Minibinder designs against hydrogenase maturation peptidase HycI

The target was the hydrogenase maturation peptidase HycI from unclassified Elusimicrobiota.

Target sequence: MKPAWLKTLQDELTGAKRVVLVGVGNPARGDDAAGVLIAQKIEAALLENKKQTLRFEKIDVVIAEDVIENYTGKIRKLRPTHIIIVDACMSGNLPGAVSIVDQSKIDDGEVSTHRLPLTMAIEYFKQELHAKTVLLGIEPQEITCEETISAVIKDAIETTSSVLCKYFSE

Starting binder sequence: MTEEEILKKIERHLREIIKSSKSLIKLLKRRKEIRKYGLGKFTEEEIEFNETMIRMTKIGIPFSIRKVKKYLKML

Co-folded model of the target and the binder:
Amino acid sequence: MKPAWLKTLQDELTGAKRVVLVGVGNPARGDDAAGVLIAQKIEAALLENKKQTLRFEKIDVVIAEDVIENYTGKIRKLRPTHIIIVDACMSGNLPGAVSIVDQSKIDDGEVSTHRLPLTMAIEYFKQELHAKTVLLGIEPQEITCEETISAVIKDAIETTSSVLCKYFSE
Amino acid sequence: MTEEEILKKIERHLREIIKSSKSLIKLLKRRKEIRKYGLGKFTEEEIEFNETMIRMTKIGIPFSIRKVKKYLKML
Repeated sequence: MKPAWLKTLQDELTGAKRVVLVGVGNPARGDDAAGVLIAQKIEAALLENKKQTLRFEKIDVVIAEDVIENYTGKIRKLRPTHIIIVDACMSGNLPGAVSIVDQSKIDDGEVSTHRLPLTMAIEYFKQELHAKTVLLGIEPQEITCEETISAVIKDAIETTSSVLCKYFSE
Repeated sequence: MTEEEILKKIERHLREIIKSSKSLIKLLKRRKEIRKYGLGKFTEEEIEFNETMIRMTKIGIPFSIRKVKKYLKML
């Protein structure tokens, strides 16, 4: 069964050739690890099955943690047509909800993250790399000072990773 | 959108402009130090990072200004 956010993602990736998936978050802060963990699972799956047929010309994973600005050079060298940022985002949904975050909410700062304003990064990628950026947000239950992740977010990580891996391999 | 919601969006973008301007000042001061002392004191990675952050900030400030102008017209 395809979640609604996957259909939205497919629409946003129309014409994509080289896709870079960027995992953002802080593994030491509970549910804030979600984007990093999803990206790690996808990277591991891609390495384990290198002979699989991929939906795009190229898919690369960048584990940026909470310092995406340190990876702009690496992302640039990958020459992406599209960038998917995966991040824990407070947007008023139920914990564990996964969605493609509306660009207008990102632009207006209505999505709460702890990082460099995503707007700057998205505009940088657009102007300097000519790459379209999509934000895949996971609503956290709890941001803590510990590595423990809530059960609902563990489930969201597993489901999101599985859906994305399947989508990329078709 | 209500007038109150529009004013809140304007306020948010104005705060971003101020924050980004302060960051740019620090980055430009660091650029002067990099130019003065060079690789004897800074790594190539530190130099490249500082330049990237300057470019990102110089993109972000005009973006926020455009948002303020857009929302002012909606009032």

All structures and binding effects described here were predicted by computer, and none was measured.

Next to the starting binder, the T52->Y design was predicted to bind far worse. T52, on the binder's second helix, had rested against target T72 and Y124, whereas the tyrosine design could not be placed reliably on the target. The ring may have been too bulky for that space. The starting binder remained the current lead.

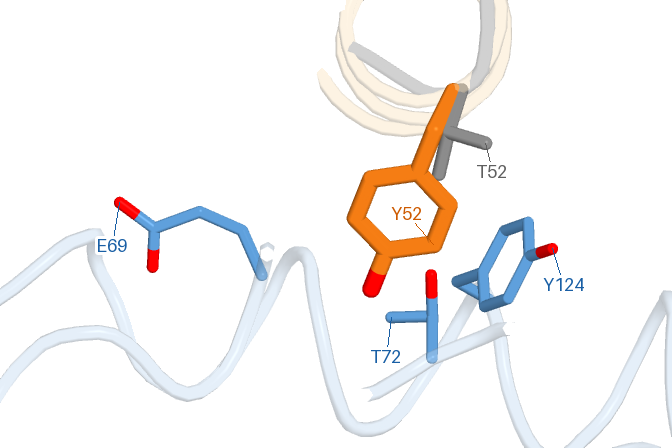
T52->Y overlaid on the earlier pose near target E69, T72 and Y124, with the old side chain gray, the new one orange and target residues blue. These views use one predicted model apiece and draw its polar contacts as dashes; only those that persist from model to model count as bonds in the text.

As far as predicted binding went, R55->H on the second helix was neutral. The arginine had only grazed target E128, while histidine lay against Y124 and E128 and hydrogen-bonded to the latter. The added contacts brought no clear gain, and R55 stayed.

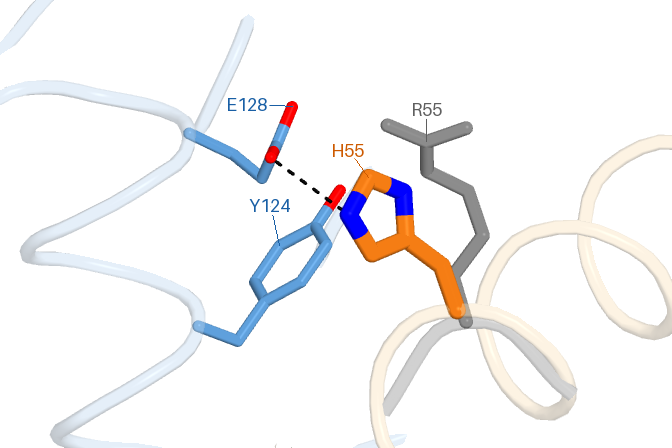
R55->H beside target Y124 and E128.

With F63->R in the second helix, binding was expected to weaken greatly. The phenylalanine had covered target D107, T119 and E123, and its replacement left no dependable binding position. Arginine might seem suited to those acidic neighbours, but the patch probably needed a flat, nonpolar ring more than a positive charge.

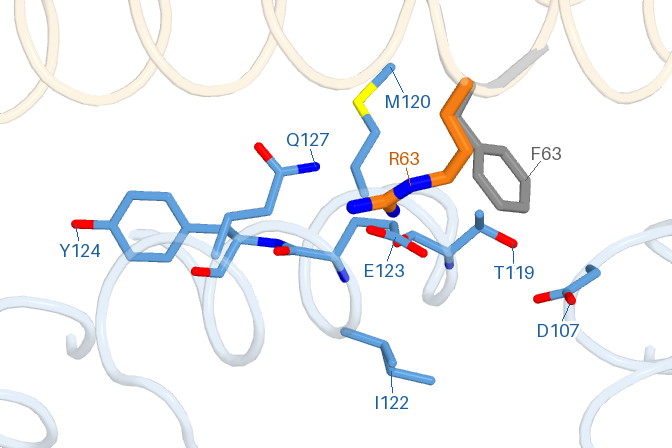
F63->R overlaid on the earlier pose, among target residues including D107, T119 and E123.

The short version for R12->M, on the first helix: likely no change in binding. Arginine had touched target G109 and hydrogen-bonded to the backbone of D108 and G109, while methionine simply leaned on D108. Those hydrogen bonds seemed replaceable, but the mutation was not kept.

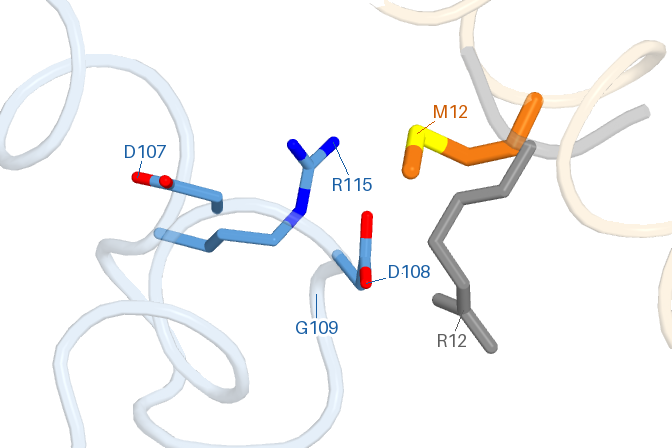
R12->M near target D107, D108, G109 and R115.

Compared with the current lead, the R12->Y design was predicted to bind better. Tyrosine also gave up the backbone hydrogen bonds, but it lay across both target D108 and G109, and binder K9 gained packing against D108. A flat ring plausibly suited the backbone left exposed at a glycine. This design became the current lead.

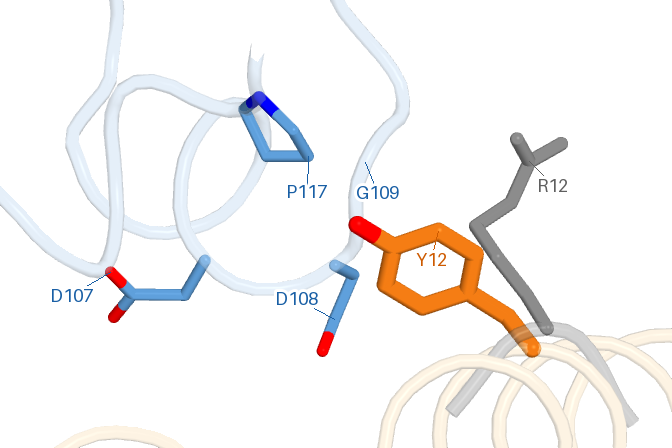
R12->Y near target D107, D108, G109 and P117.

For predicted binding, K9->M on the first helix was detrimental. Methionine still touched target D108 but lost the lysine's salt bridges to D108 and E110, suggesting that positive charge mattered beside this acidic stretch. Binder M56 also traded contact with target M120 for T72. K9 was retained.

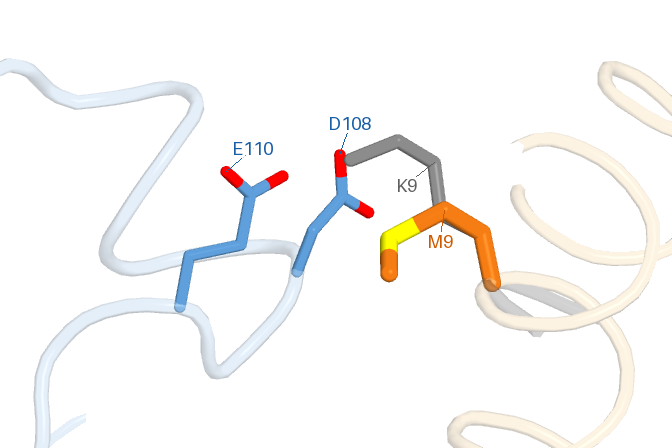
K9->M beside target D108 and E110.

When Y71->N was introduced late in the second helix, modelled binding weakened. Tyrosine had both pressed against target D108 and hydrogen-bonded to it. Asparagine, probably too short to reach, made no lasting contact with the target, and binder M56 lost touch with target M120. The mutation was dropped.

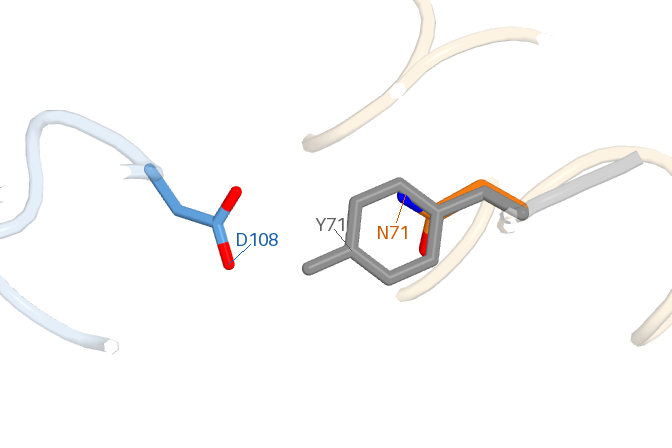
Y71->N shown with target D108.

In brief, G60->Y gave much better predicted binding. Glycine, on the second helix, had scarcely reached target M120, whereas tyrosine settled against P117, T119 and M120, apparently filling vacant space over a largely nonpolar patch. Elsewhere, binder I59 gained contact with target E128, and binder H13 lost a hydrogen bond to the backbone of target D107. The current lead now carried R12->Y + G60->Y.

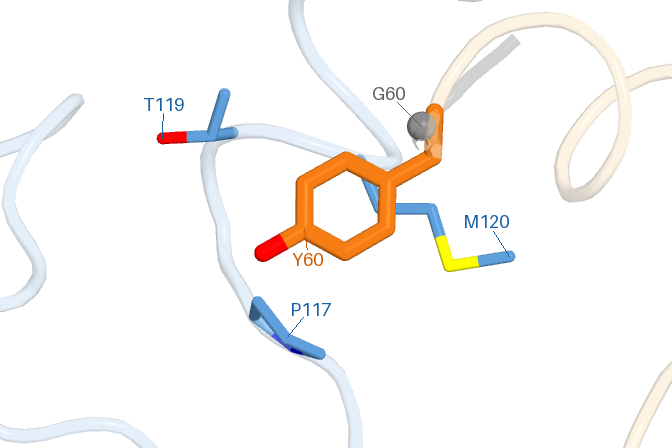
G60->Y beside target P117, T119 and M120.

Against this lead, the H13->L design was expected to bind worse. The first-helix histidine had hydrogen-bonded to target D108. A leucine side chain cannot do that, and this one merely brushed target D107, so the missing polar contact was the likely cause. H13 stayed.

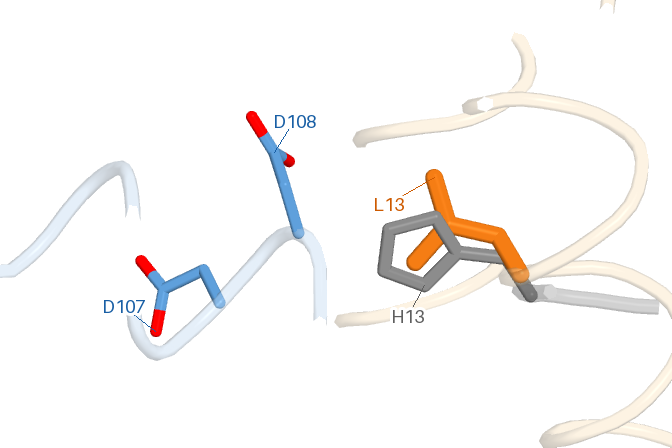
H13->L near target D107 and D108.

In terms of computed binding, I59->A was highly detrimental. From the second helix, isoleucine had spanned target E123, Y124, Q127 and E128, while alanine kept only a faint contact with Q127. Binder R55 also lost a salt bridge to target E128. Covering this target helix seemed to require more than a methyl group.

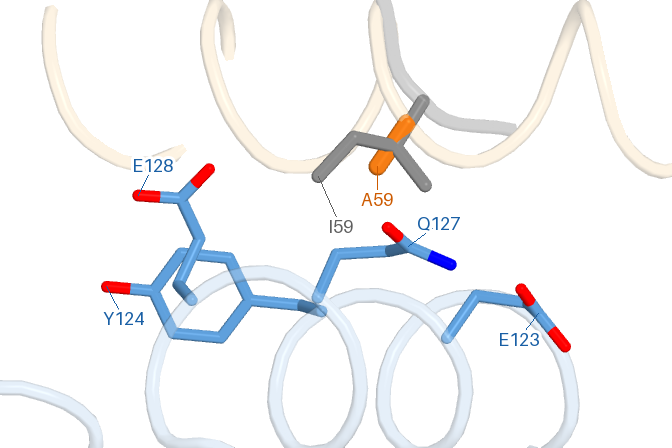
I59->A facing target E123, Y124, Q127 and E128.

With M56->E in the second helix, binding was predicted to fall sharply. Methionine had nestled among target T72, M120, A121 and Y124, and the glutamate design yielded no trustworthy complex. Burying a charge in that mostly hydrophobic spot, on an already acidic face, was probably too costly.

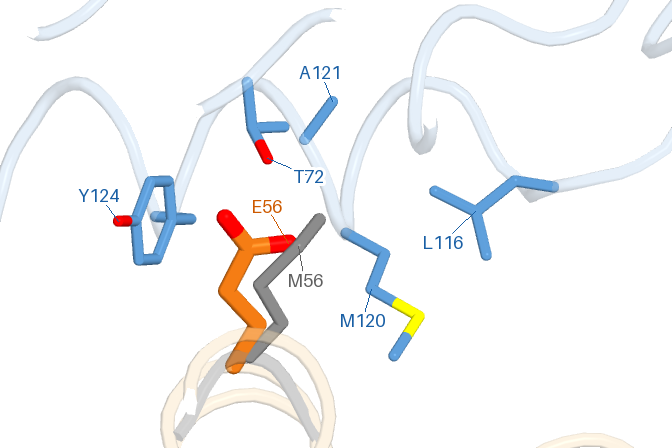
M56->E overlaid on the earlier pose, with target T72, L116, M120, A121 and Y124.

The short version for T52->Q: likely far worse binding. In the current lead, threonine sat against target Y124. Glutamine hydrogen-bonded to target T72 and Y124 and touched G73, but contacts changed well beyond it. Binder K9 and Y12 both lost hold of target D108, including the K9 salt bridge. New packing of binder K9 on target E110 and binder M56 on target E69, and a salt bridge from binder R66 to target E123, evidently did not compensate. The longer side chain may have shifted the whole binder, and T52 was retained.

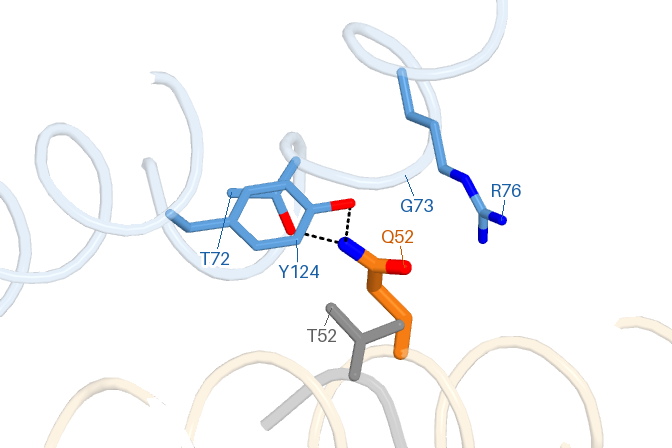
T52->Q among target T72, G73, R76 and Y124.

Next to the current lead, the Y12->K design was modelled as a weaker binder. Lysine kept the tyrosine's contact with target D108 but lost G109. Even beside an aspartate, positive charge appeared to be a poor exchange for the ring.

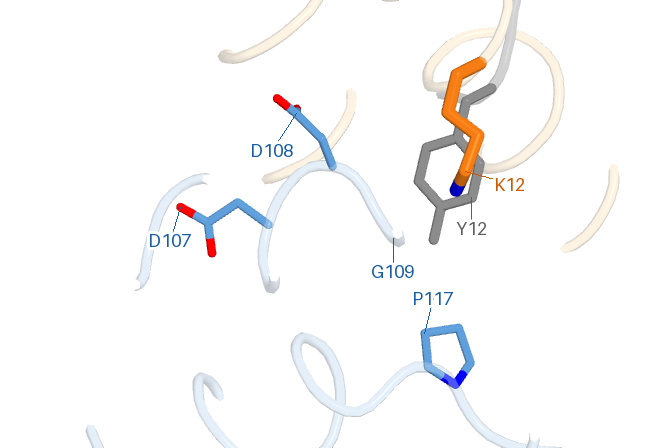
Y12->K near target D107, D108, G109 and P117.

As far as predicted binding went, E48->Q on the second helix was neutral. Glutamate had formed a salt bridge with target R76, and glutamine found no stable partner. The bridge seemed to contribute little, as is common for ion pairs exposed to water. The current lead was unchanged.

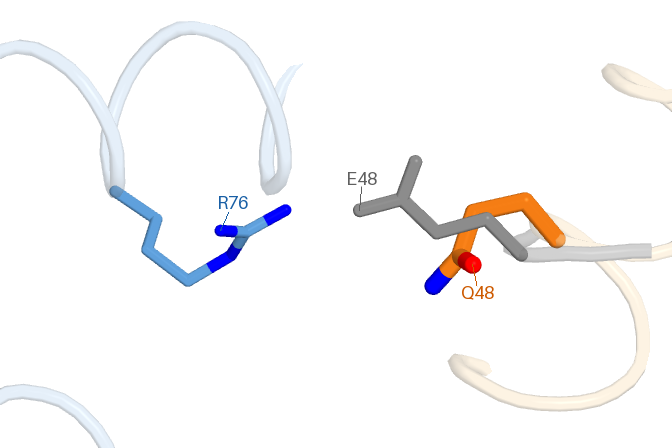
E48->Q shown with target R76.

When F49->Q was introduced at the neighbouring position, computed binding stayed about the same. The ring had rested on target E69, and glutamine hydrogen-bonded to that residue's backbone instead. One contact may have offset the other, and F49 stayed.

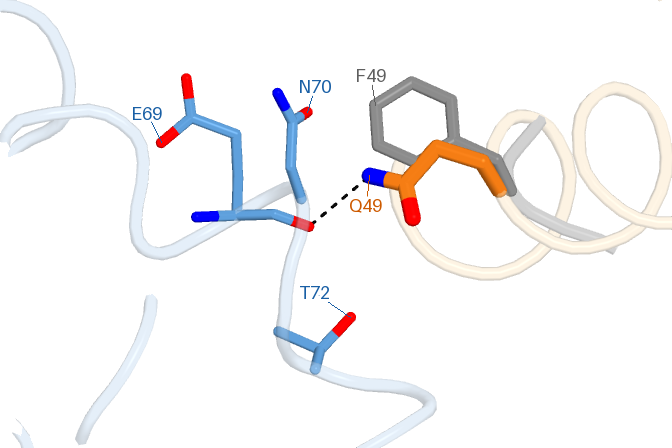
F49->Q near target E69, N70 and T72.

In brief, T52->H gave much worse predicted binding. Threonine had fitted against target Y124, but with histidine no convincing bound arrangement emerged. Together with the tyrosine and glutamine results, this suggested little room for a larger side chain, whether aromatic or polar.

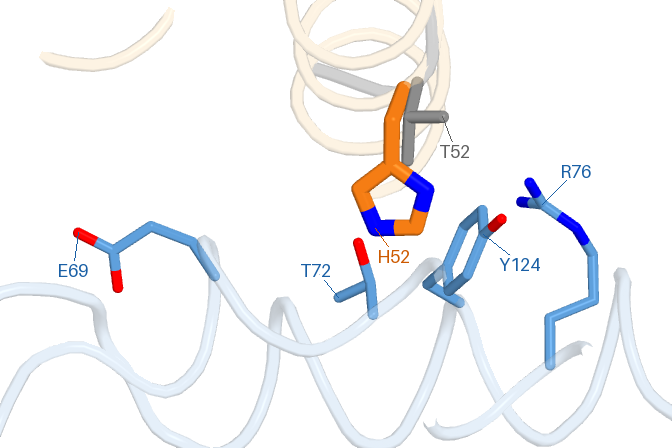
T52->H overlaid on the earlier pose, with target E69, T72, R76 and Y124.

Compared with the current lead, the Y12->N design was predicted to bind worse. Where tyrosine had covered target D108 and G109, asparagine only skimmed D108, and binder K9 lost its packing against that residue too. This again pointed to the value of a broad ring, and Y12 was kept.

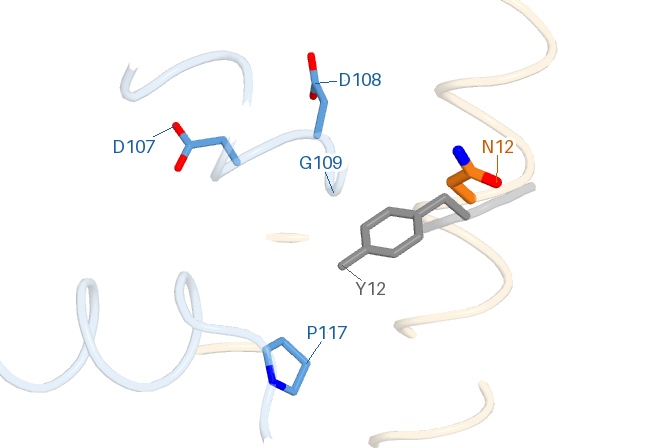
Y12->N near target D107, D108, G109 and P117.

The best design overall was R12->Y + G60->Y. Its interface was modelled with confidence, and it was predicted to bind far better than the starting binder.

Final binder sequence: MTEEEILKKIEYHLREIIKSSKSLIKLLKRRKEIRKYGLGKFTEEEIEFNETMIRMTKIYIPFSIRKVKKYLKML

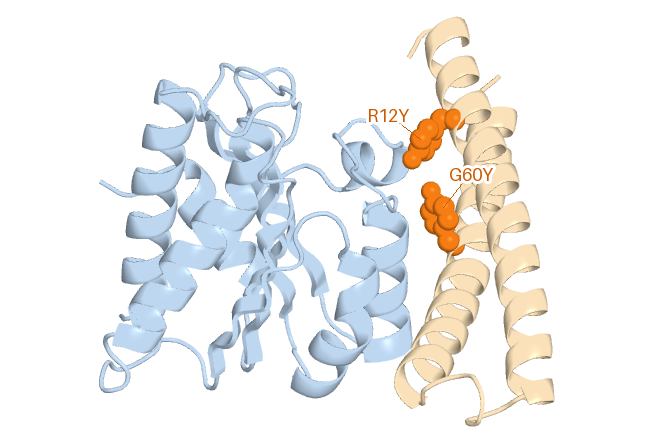
The whole final complex, with the target pale blue, the binder pale orange and the side chains from R12->Y + G60->Y as orange spheres.

The predictions favored a binder whose second helix laid substantial hydrophobic or aromatic side chains along the target from P117 to E128. Binder M56, I59, Y60 and F63 carried this part of the interface, with a compact threonine beside them at 52. Around target D108, G109 and E110, they favored a positive charge at binder position 9, an aromatic ring at 12, and side chains able to reach and hydrogen-bond to target D108 at 13 and 71. Binder positions 48, 49 and 55 each tolerated the one mutation tried.

On these predictions, the changes to avoid in the binder were enlarging 52, putting glutamate at 56 or arginine at 63, shrinking 59, leaving 60 without a side chain, giving up the ring at 12, and removing the polar partners of target D108. The predicted gains came with aromatic packing, while an extra hydrogen bond or a seemingly complementary charge was no assurance of improvement.